Interviewer: The target is a DUF4183 domain-containing protein from Bacillales: MVCPDRTPISIRPVVKRYFFQVPEDIHLTGEELVLHPHQFADDTGETAVKFMDFGQEGYFNLYVNGVLQEGKLYQASADALKIAATGQSIIKGTPIILESVGFHVAREK

The starting nanobody, numbered sequentially along its chain, is: QVQLQESGGGLVQPGGSLRLSCAASGSISGIRALGWYRQPPGKQREWVATITRGGDIYYADSVKGRFAISRDNAKNTVYLQMNDLKPEDTAVYYCNAQNGVDFSWGQGTQVTVSS

Folding the sequences together gives this model.
């Protein structure tokens, strides 16, 4: 039997990054921190419109001051990044980086 | 090295209007977006509106239809027209400039909405 899927497949990662600097000390003691895409710069330095959301086909990584955050401490979608209030403080100037990771599958001709 | 100066804040009655201004100076050639944030009493600073160099405009849901952001490129000034003001709009309003991944902030202007 000739394998019906003989067409070569390429798989390429798609990575989008969004950058924000905290404008003042934030004390996450009661309310979650909610950030919107229009507060962020994308990889080209332009204002982000939406966070790229790959749904079940990808995931988000959150970095606070260069440190990857535990996945249950944040939630992200195309329209918002929410960071749980766990009693921590984020000082002014701290970079917050949201990274969206997905994959593109193409059949080669 | 971007300096931002807000003005136009004040005391206004509910239903009233105010227009905020923010003049940008210094190393302004790289600015990609100008915007407004606000900090209500006892709360975290929250995003209000952004206008990009290309003229695209975005608003927070809480102000859509009531606030209008605009820009005068010749004066390097961004404005926030605030209409139908409500007590919950009471805050210090901050101008911000996005220059690539770098962000600059003004000192803020107080807006108080009370009867």
């Amino acid at each position: 039997m000739v394998c019906p899927d003989r067409t070569p497949i390429s798989i390429r990662p798609v990575v989008k990054r969004y950058f924000f600097q905290v404008p003042e000390d934030i004390h996450l003691t009661g309310e979650e921190l909610v950030l919107h895409p229009h507060q962020f710069a994308d990889d080209t330095g332009e204002t982000a419109v939406k966070f790229m959301d790959f749904g079940q086909e990808g995931y988000f990584n959150l970095y606070v001051n260069g440190v990857l955050q535990e996945g249950k401490l944040y939630q992200a979608s195309a329209d918002a990044l929410k960071i749980a209030a766990t009693g921590q403080s984020i000082i002014k100037g701290t970079p917050i980086i949201l990274e969206s990771v997905g994959f593109h599958v193409a059949r080669e001709k | 090295q971007v300096q931002l100066q807000e003005s136009g804040g004040g005391l206004v009655q509910p239903g009233g209007s105010l227009r905020l201004s923010c003049a940008a100076s210094g190393s302004i050639s790289g600015i990609r977006a100008l915007g407004w944030y606000r900090q209500p009493p006892g709360k975290q600073r929250e995003w209000v509106a952004t206008i990009t160099r290309g003229g695209d405009i975005y608003y927070a849901d809480s102000v859509k239809g009531r606030f209008a952001i605009s820009r005068d490129n010749a004066k390097n000034t961004v404005y926030l027209q605030m209409n139908d003001l409500k007590p919950e709009d009471t805050a210090v309003y901050y101008c911000n400039a996005q220059n690539g991944v770098d962000f600059s902030w003004g000192q803020g202007t107080q807006v108080t909405v009370s009867s």

Designer: Every structure and binding outcome here is a prediction from a computer model, not a measurement.

Interviewer: The first step is D102→E, in the binder's CDR3. What does it do?

Designer: The aspartate only grazes the target's Q21. Predicted binding is unchanged, so the starting design remains the current lead. Glutamate grazes Q21 too, and its extra length seems to reach nothing useful.

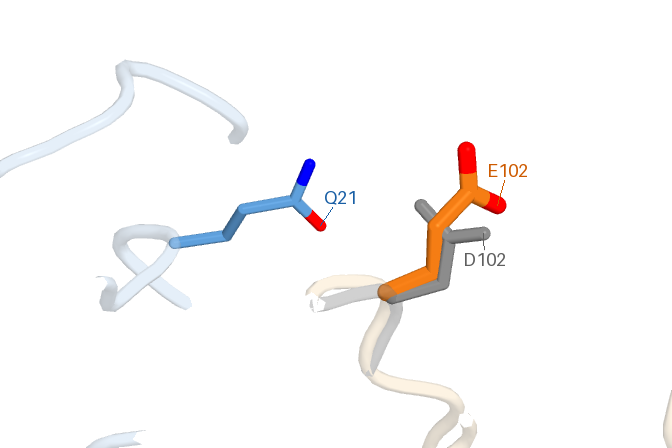
D102→E beside the target's Q21, with the old side chain gray, the new one orange and target residues blue. These views use one predicted model apiece and draw its polar contacts as dashes; the text counts only contacts that most of the models share.

Interviewer: What about F103→A, in the same loop?

Designer: The phenylalanine rests against the target's F20, Q21 and F40. Predicted affinity stays about level, and the mutation is not kept. Alanine makes no lasting contact, but the binder's R32 and Q98 gain hydrogen bonds to the target's backbone, which may offset the lost ring.

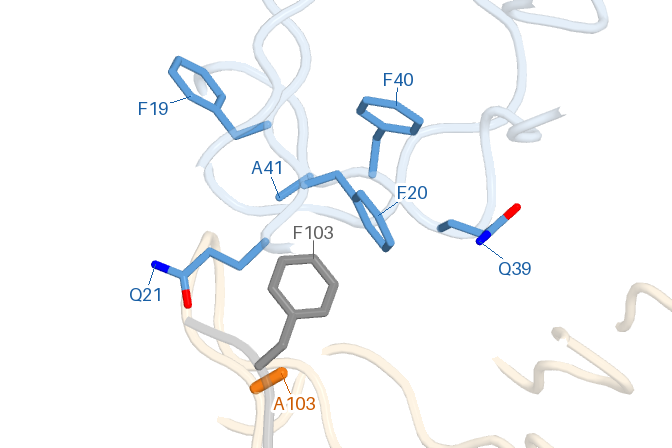
F103→A with the target's F20, Q21 and F40.

Interviewer: How does Q98→K fare, also in CDR3?

Designer: The glutamine lies against the target's A41 and hydrogen-bonds to its T47. Predicted binding is essentially unchanged, so glutamine stays. Lysine bonds to the backbone of the target's H38 instead, while the binder's Y37 loses a hydrogen bond. It looks like an exchange of contacts with no net benefit.

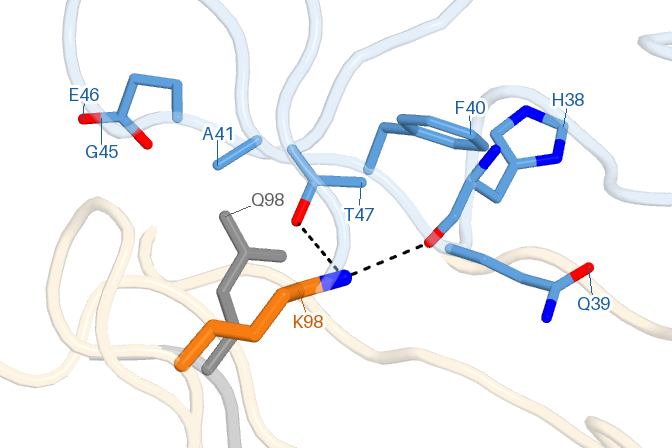
Q98→K with the target's H38, A41 and T47.

Interviewer: And D102→T, which removes a negative charge?

Designer: Again the aspartate starts with only a glancing contact to the target's Q21. Predicted affinity hardly moves, and the current lead stands. Threonine is just as peripheral, though the binder's F103 gains a backbone hydrogen bond to Q21. Charge appears to matter little here.

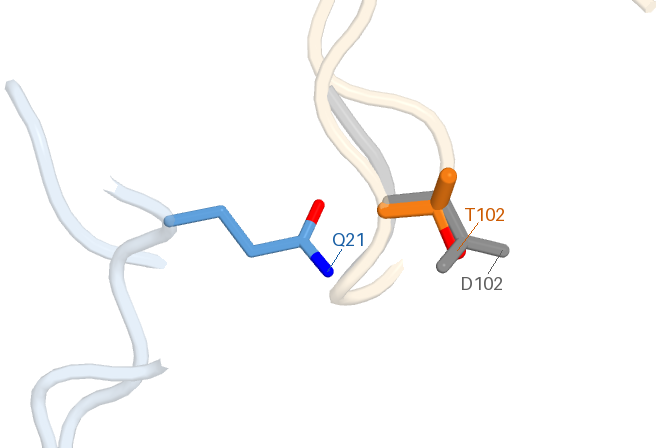
D102→T beside the target's Q21.

Interviewer: What happens next door, with V101→Y?

Designer: The valine packs against the target's F19. Predicted binding is improved, and this becomes the current lead. Tyrosine keeps F19, adds packing on the target's A41 and G45, and hydrogen-bonds to the backbone of its D42, D43 and G45. The ring probably covers the hydrophobic surface while carrying its hydroxyl into a loop that valine cannot reach.

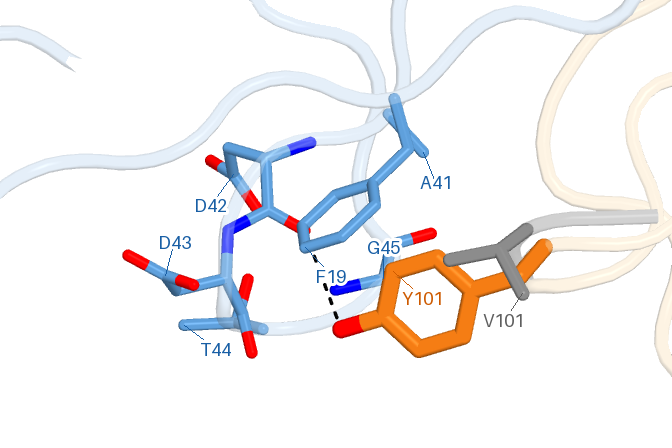
V101→Y with the target's F19 and its loop from A41 to G45.

Interviewer: In CDR1, what comes of A33→Q?

Designer: The alanine just brushes the target's T47. This variant is expected to be a much weaker binder and is dropped. The model cannot place it reliably on the target, so I can only suspect that glutamine is too long for the space.

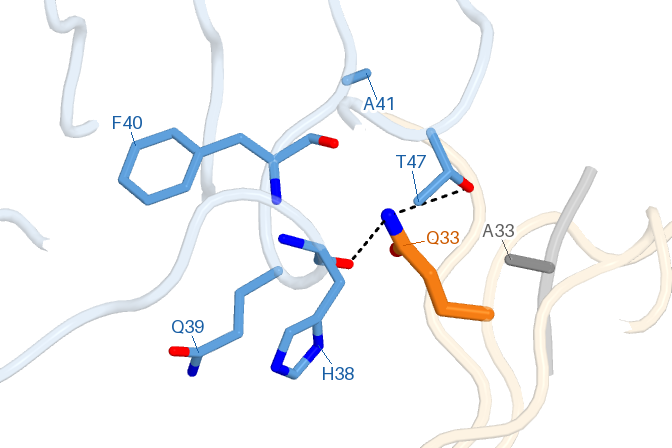
A33→Q with the target's Q39, A41 and T47.

Interviewer: And A33→S?

Designer: Starting from that same light touch on the target's T47, predicted affinity rises, and serine joins the current lead. It both packs against T47 and hydrogen-bonds to it. A hydroxyl adds very little bulk, so it likely supplies a polar partner without crowding the site.

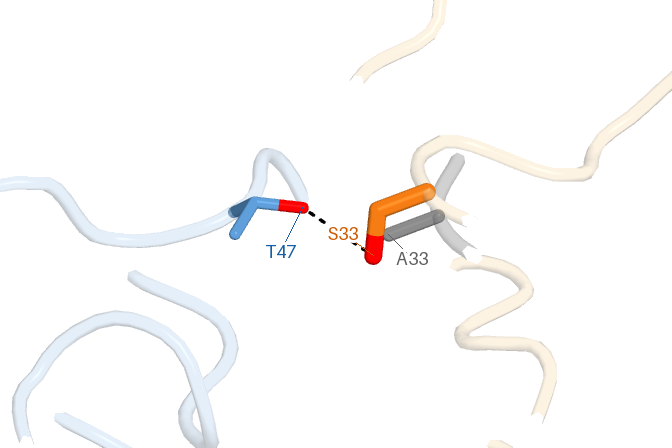
A33→S beside the target's T47.

Interviewer: What does S33→L do?

Designer: It replaces the serine that packs on and bonds to the target's T47. Predicted binding is sharply reduced, so serine stays. No dependable binding mode emerges. Leucine and glutamine differ in polarity but are both larger than alanine and serine, which points to size as the limit.

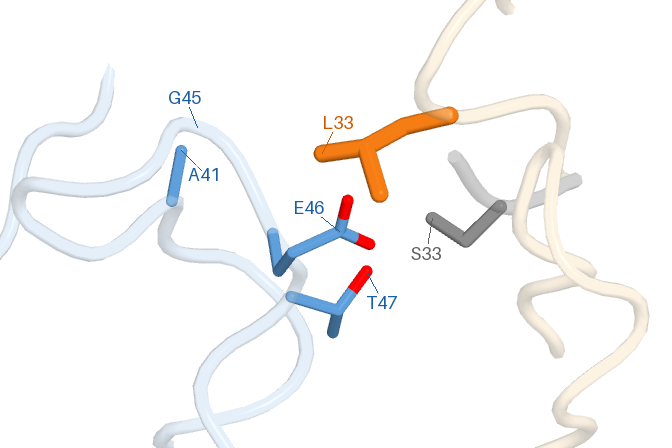
S33→L with the target's G45, E46 and T47.

Interviewer: Back in CDR3, how about F103→W?

Designer: In the current lead, the phenylalanine sits on the target's F19, F20 and Q21. The variant is expected to be a stronger binder and is carried forward. Tryptophan keeps those contacts, reaches the target's A41 and hydrogen-bonds to the backbone of its Q39. The indole offers a broader face and an NH donor, which could explain why it helps although removing phenylalanine made little difference earlier.

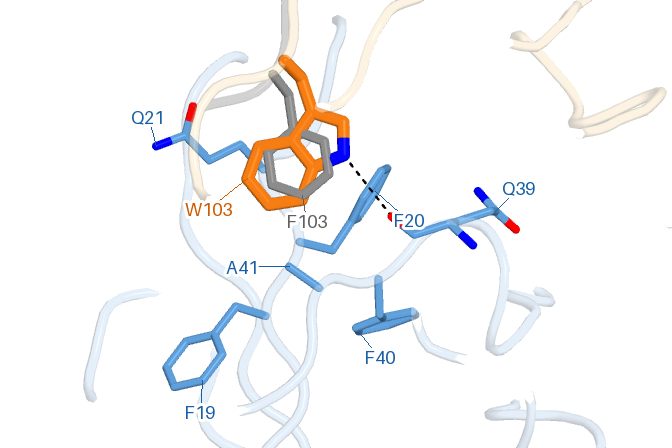
F103→W with the target's F19, F20, Q21, Q39 and A41.

Interviewer: Then comes Y101→L. What is the prediction?

Designer: The tyrosine touches the target's F19, A41 and G45 and bonds to the backbone of that loop. Predicted affinity falls steeply, so tyrosine is retained. Leucine holds only F19, as valine did, and the binder's Q98 loses its packing on A41. Hydrophobic contact alone apparently cannot replace the tyrosine's reach and hydrogen bonds.

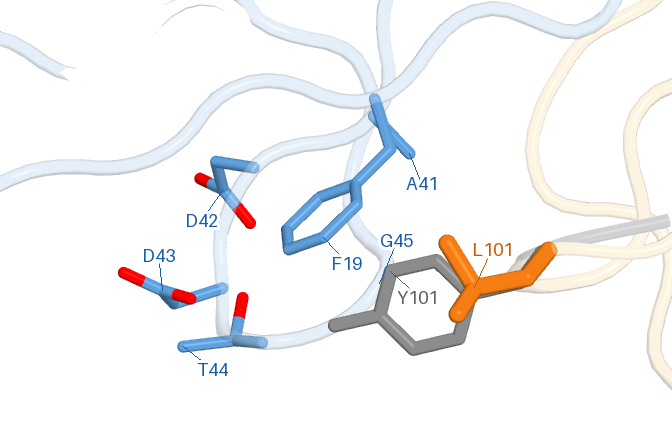
Y101→L with the target's F19, A41, D42, D43 and G45.

Interviewer: What about W103→Q?

Designer: The tryptophan covers the target's F19, F20, Q21 and A41 and bonds to its Q39 backbone. Predicted binding is greatly reduced, and the mutation is discarded. Glutamine only skims the surface, and the binder's T52 and Q98 lose contacts, despite new salt bridges elsewhere. It can donate hydrogen bonds but lacks the broad ring, which this design seems to need more than the starting one needed phenylalanine.

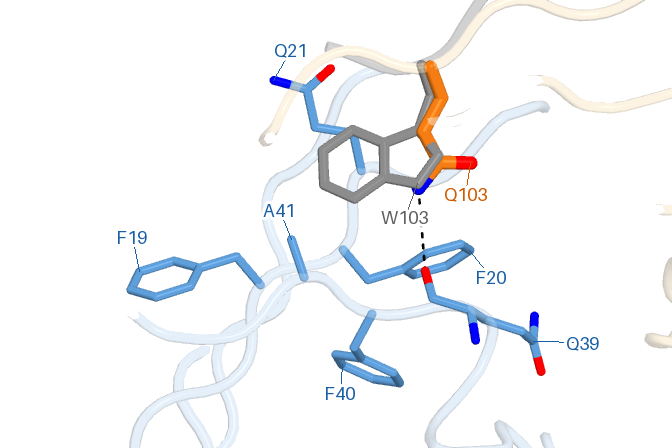
W103→Q with the target's F19, F20, Q21, Q39 and A41.

Interviewer: In CDR2, what is the effect of T52→H?

Designer: The threonine leans on the target's T47. Predicted affinity rises, giving a new current lead. Histidine packs on T47 as well. Elsewhere, the binder's Q98 gains packing on T47, its R45 trades a backbone hydrogen bond for a salt bridge with the target's E24, and its Y37 loses a hydrogen bond. These mixed changes do not clearly explain the gain.

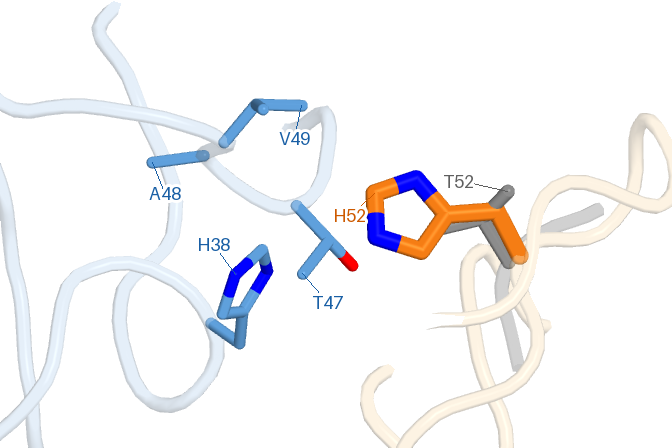
T52→H with the target's H38, T47 and V49.

Interviewer: And H52→F?

Designer: The histidine ring lies against the target's T47. With phenylalanine, the design is expected to be a far weaker binder, so histidine stays. The complex is too uncertain to read contacts from. Threonine and histidine are both polar and smaller, so a bulkier, wholly nonpolar ring may be a poor match.

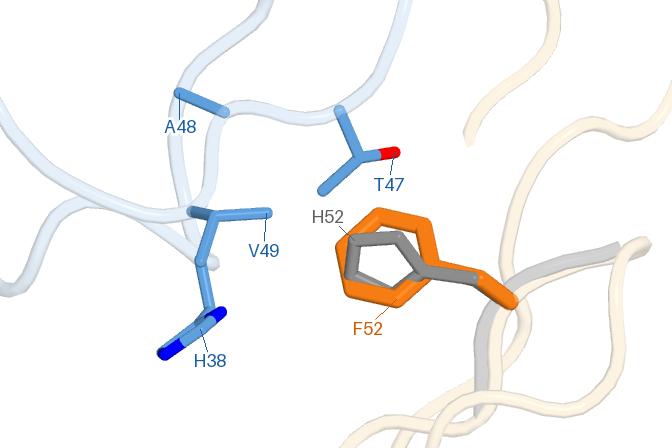
H52→F, overlaid on the earlier design's pose, with the target's H38, T47 and V49.

Interviewer: How does G100→A turn out, in CDR3?

Designer: The glycine makes only faint contact with the target's A41 and G45. Predicted affinity drops a long way, and glycine is kept. The model settles on no trustworthy arrangement. Perhaps there is no room for a methyl group, or the loop needs a backbone shape that glycine allows in order to position the binder's Y101.

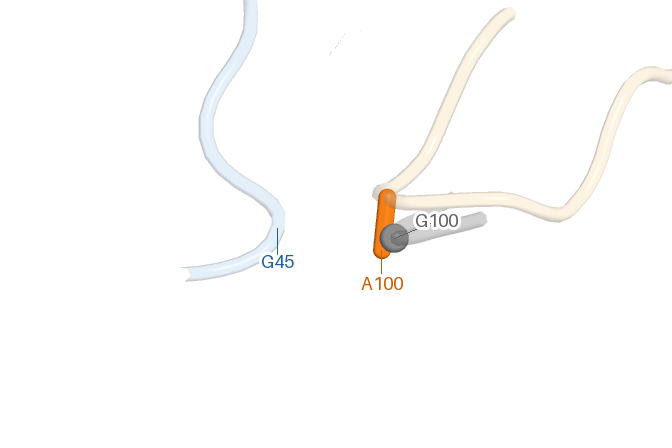
G100→A beside the target's G45.

Interviewer: What about R32→H, in CDR1?

Designer: The arginine packs against the target's E46 and forms a salt bridge with it. Predicted binding is about the same, so the current lead keeps arginine. Histidine still packs on E46 and bonds to the backbone of the target's G45, while the binder's Q98 loses contact with A41. The salt bridge seems replaceable.

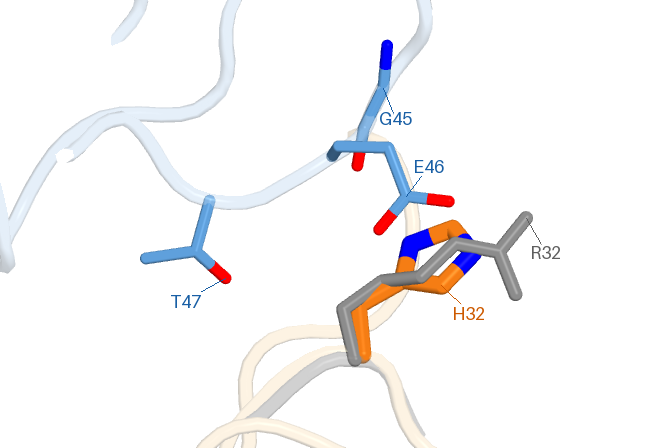
R32→H with the target's G45 and E46.

Interviewer: What happens with Y101→N?

Designer: The tyrosine spans from the target's F19 to the backbone of its D42, D43 and G45. Predicted binding is heavily reduced, and asparagine is not adopted. There is no reliable complex to inspect. Asparagine can form hydrogen bonds, but it is probably too short to bridge those sites.

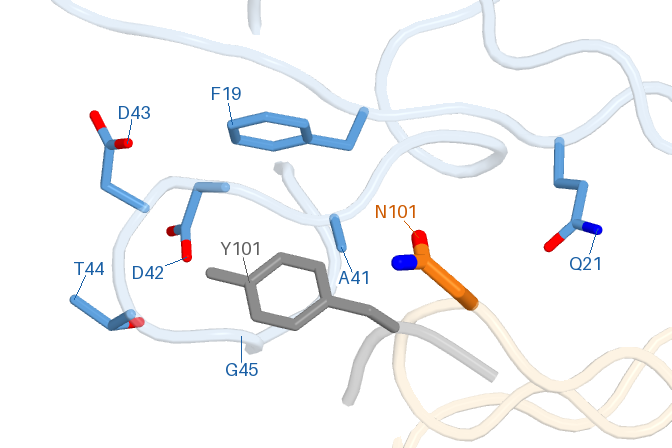
Y101→N with the target's F19, D42, D43 and G45.

Interviewer: And Q98→R?

Designer: By now the glutamine packs on the target's A41 and T47, bonding to the backbone of G45 and to both backbone and side chain of T47. Predicted affinity falls, so glutamine remains. Arginine keeps A41, the G45 bond and a bond to T47, but the binder's S33 loses its bond to T47, and its W103 loses the target's Q39 and A41. The longer side chain may disturb these neighbors, neither of which was present when lysine was tolerated.

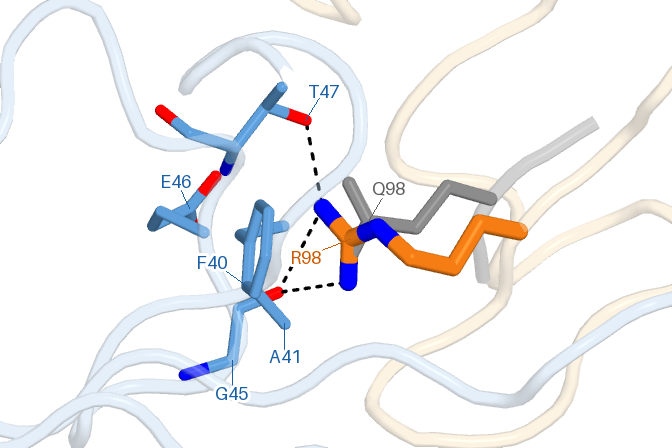
Q98→R with the target's A41, G45 and T47.

Interviewer: What does Y101→I give?

Designer: It removes the tyrosine's packing on the target's F19, A41 and G45, along with its backbone bonds. This is expected to be a much weaker binder, and the current lead holds. Its placement on the target is uncertain. Like valine and leucine, isoleucine has neither ring nor hydroxyl, which fits a preference for tyrosine's combination.

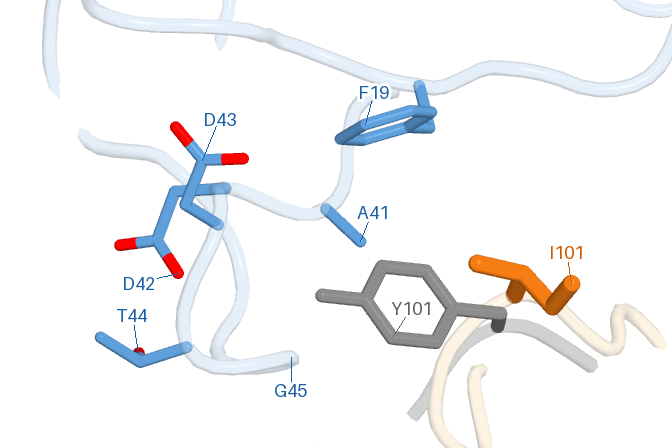
Y101→I with the target's F19, A41, D42, D43 and G45.

Interviewer: And Q98→N?

Designer: The glutamine ties together the target's A41, G45 and T47. Predicted binding is severely reduced, so the mutation is left out. The model gives no convincing complex. Asparagine has the same amide on a chain one carbon shorter, so it may fall short of partners that glutamine, and in part arginine, can reach.

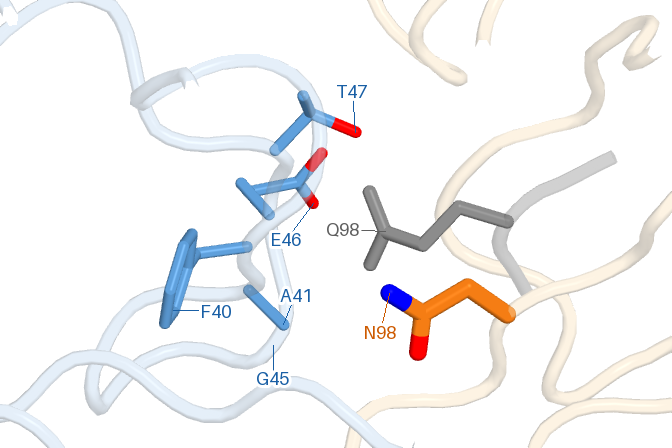
Q98→N with the target's A41, G45 and T47.

Interviewer: Which design comes out best overall?

Designer: The one carrying A33→S/T52→H/V101→Y/F103→W. Its modeled interface is confident, and it is expected to be a much stronger binder than the starting nanobody.

Its sequence is: QVQLQESGGGLVQPGGSLRLSCAASGSISGIRSLGWYRQPPGKQREWVATIHRGGDIYYADSVKGRFAISRDNAKNTVYLQMNDLKPEDTAVYYCNAQNGYDWSWGQGTQVTVSS

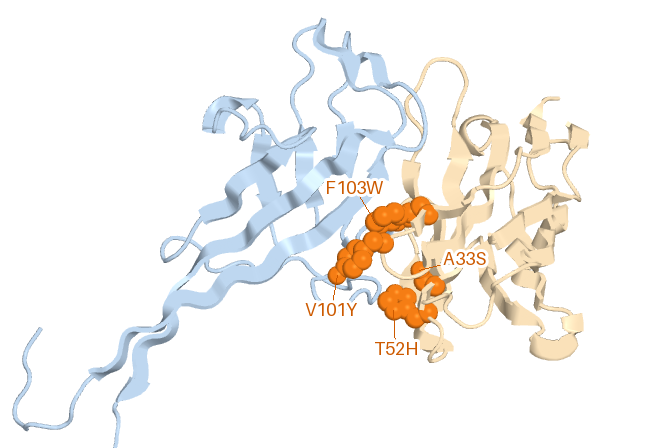
The final complex, with the target pale blue, the binder pale orange and side chains that differ from the start as orange spheres.

Interviewer: So what does this target want from a binder?

Designer: The predictions favor large aromatics that can also hydrogen-bond, placed over the target's F19 to Q21 strand and the backbone from its Q39 to G45. The binder's Y101 and W103 fill that role. Around the target's T47, they favor closely fitted polar residues on the binder: a small serine at 33, histidine at 52 and glutamine at 98, with glycine retained at 100.

The binder's framework adds contacts that no step tests, including R45 with the target's P23 and E24, and W47 with its H36, H38 and Q39. The binder's R32 and R53 pair with the target's E46, though histidine serves about as well at 32. Binder position 102 tolerates both replacements tried.

In the binder, the predictions argue against bulk at 33, phenylalanine at 52, even a methyl at 100, and aliphatic or short polar residues at 101. Once the surrounding contacts are in place, they also disfavor glutamine at 103 and either asparagine or arginine at 98.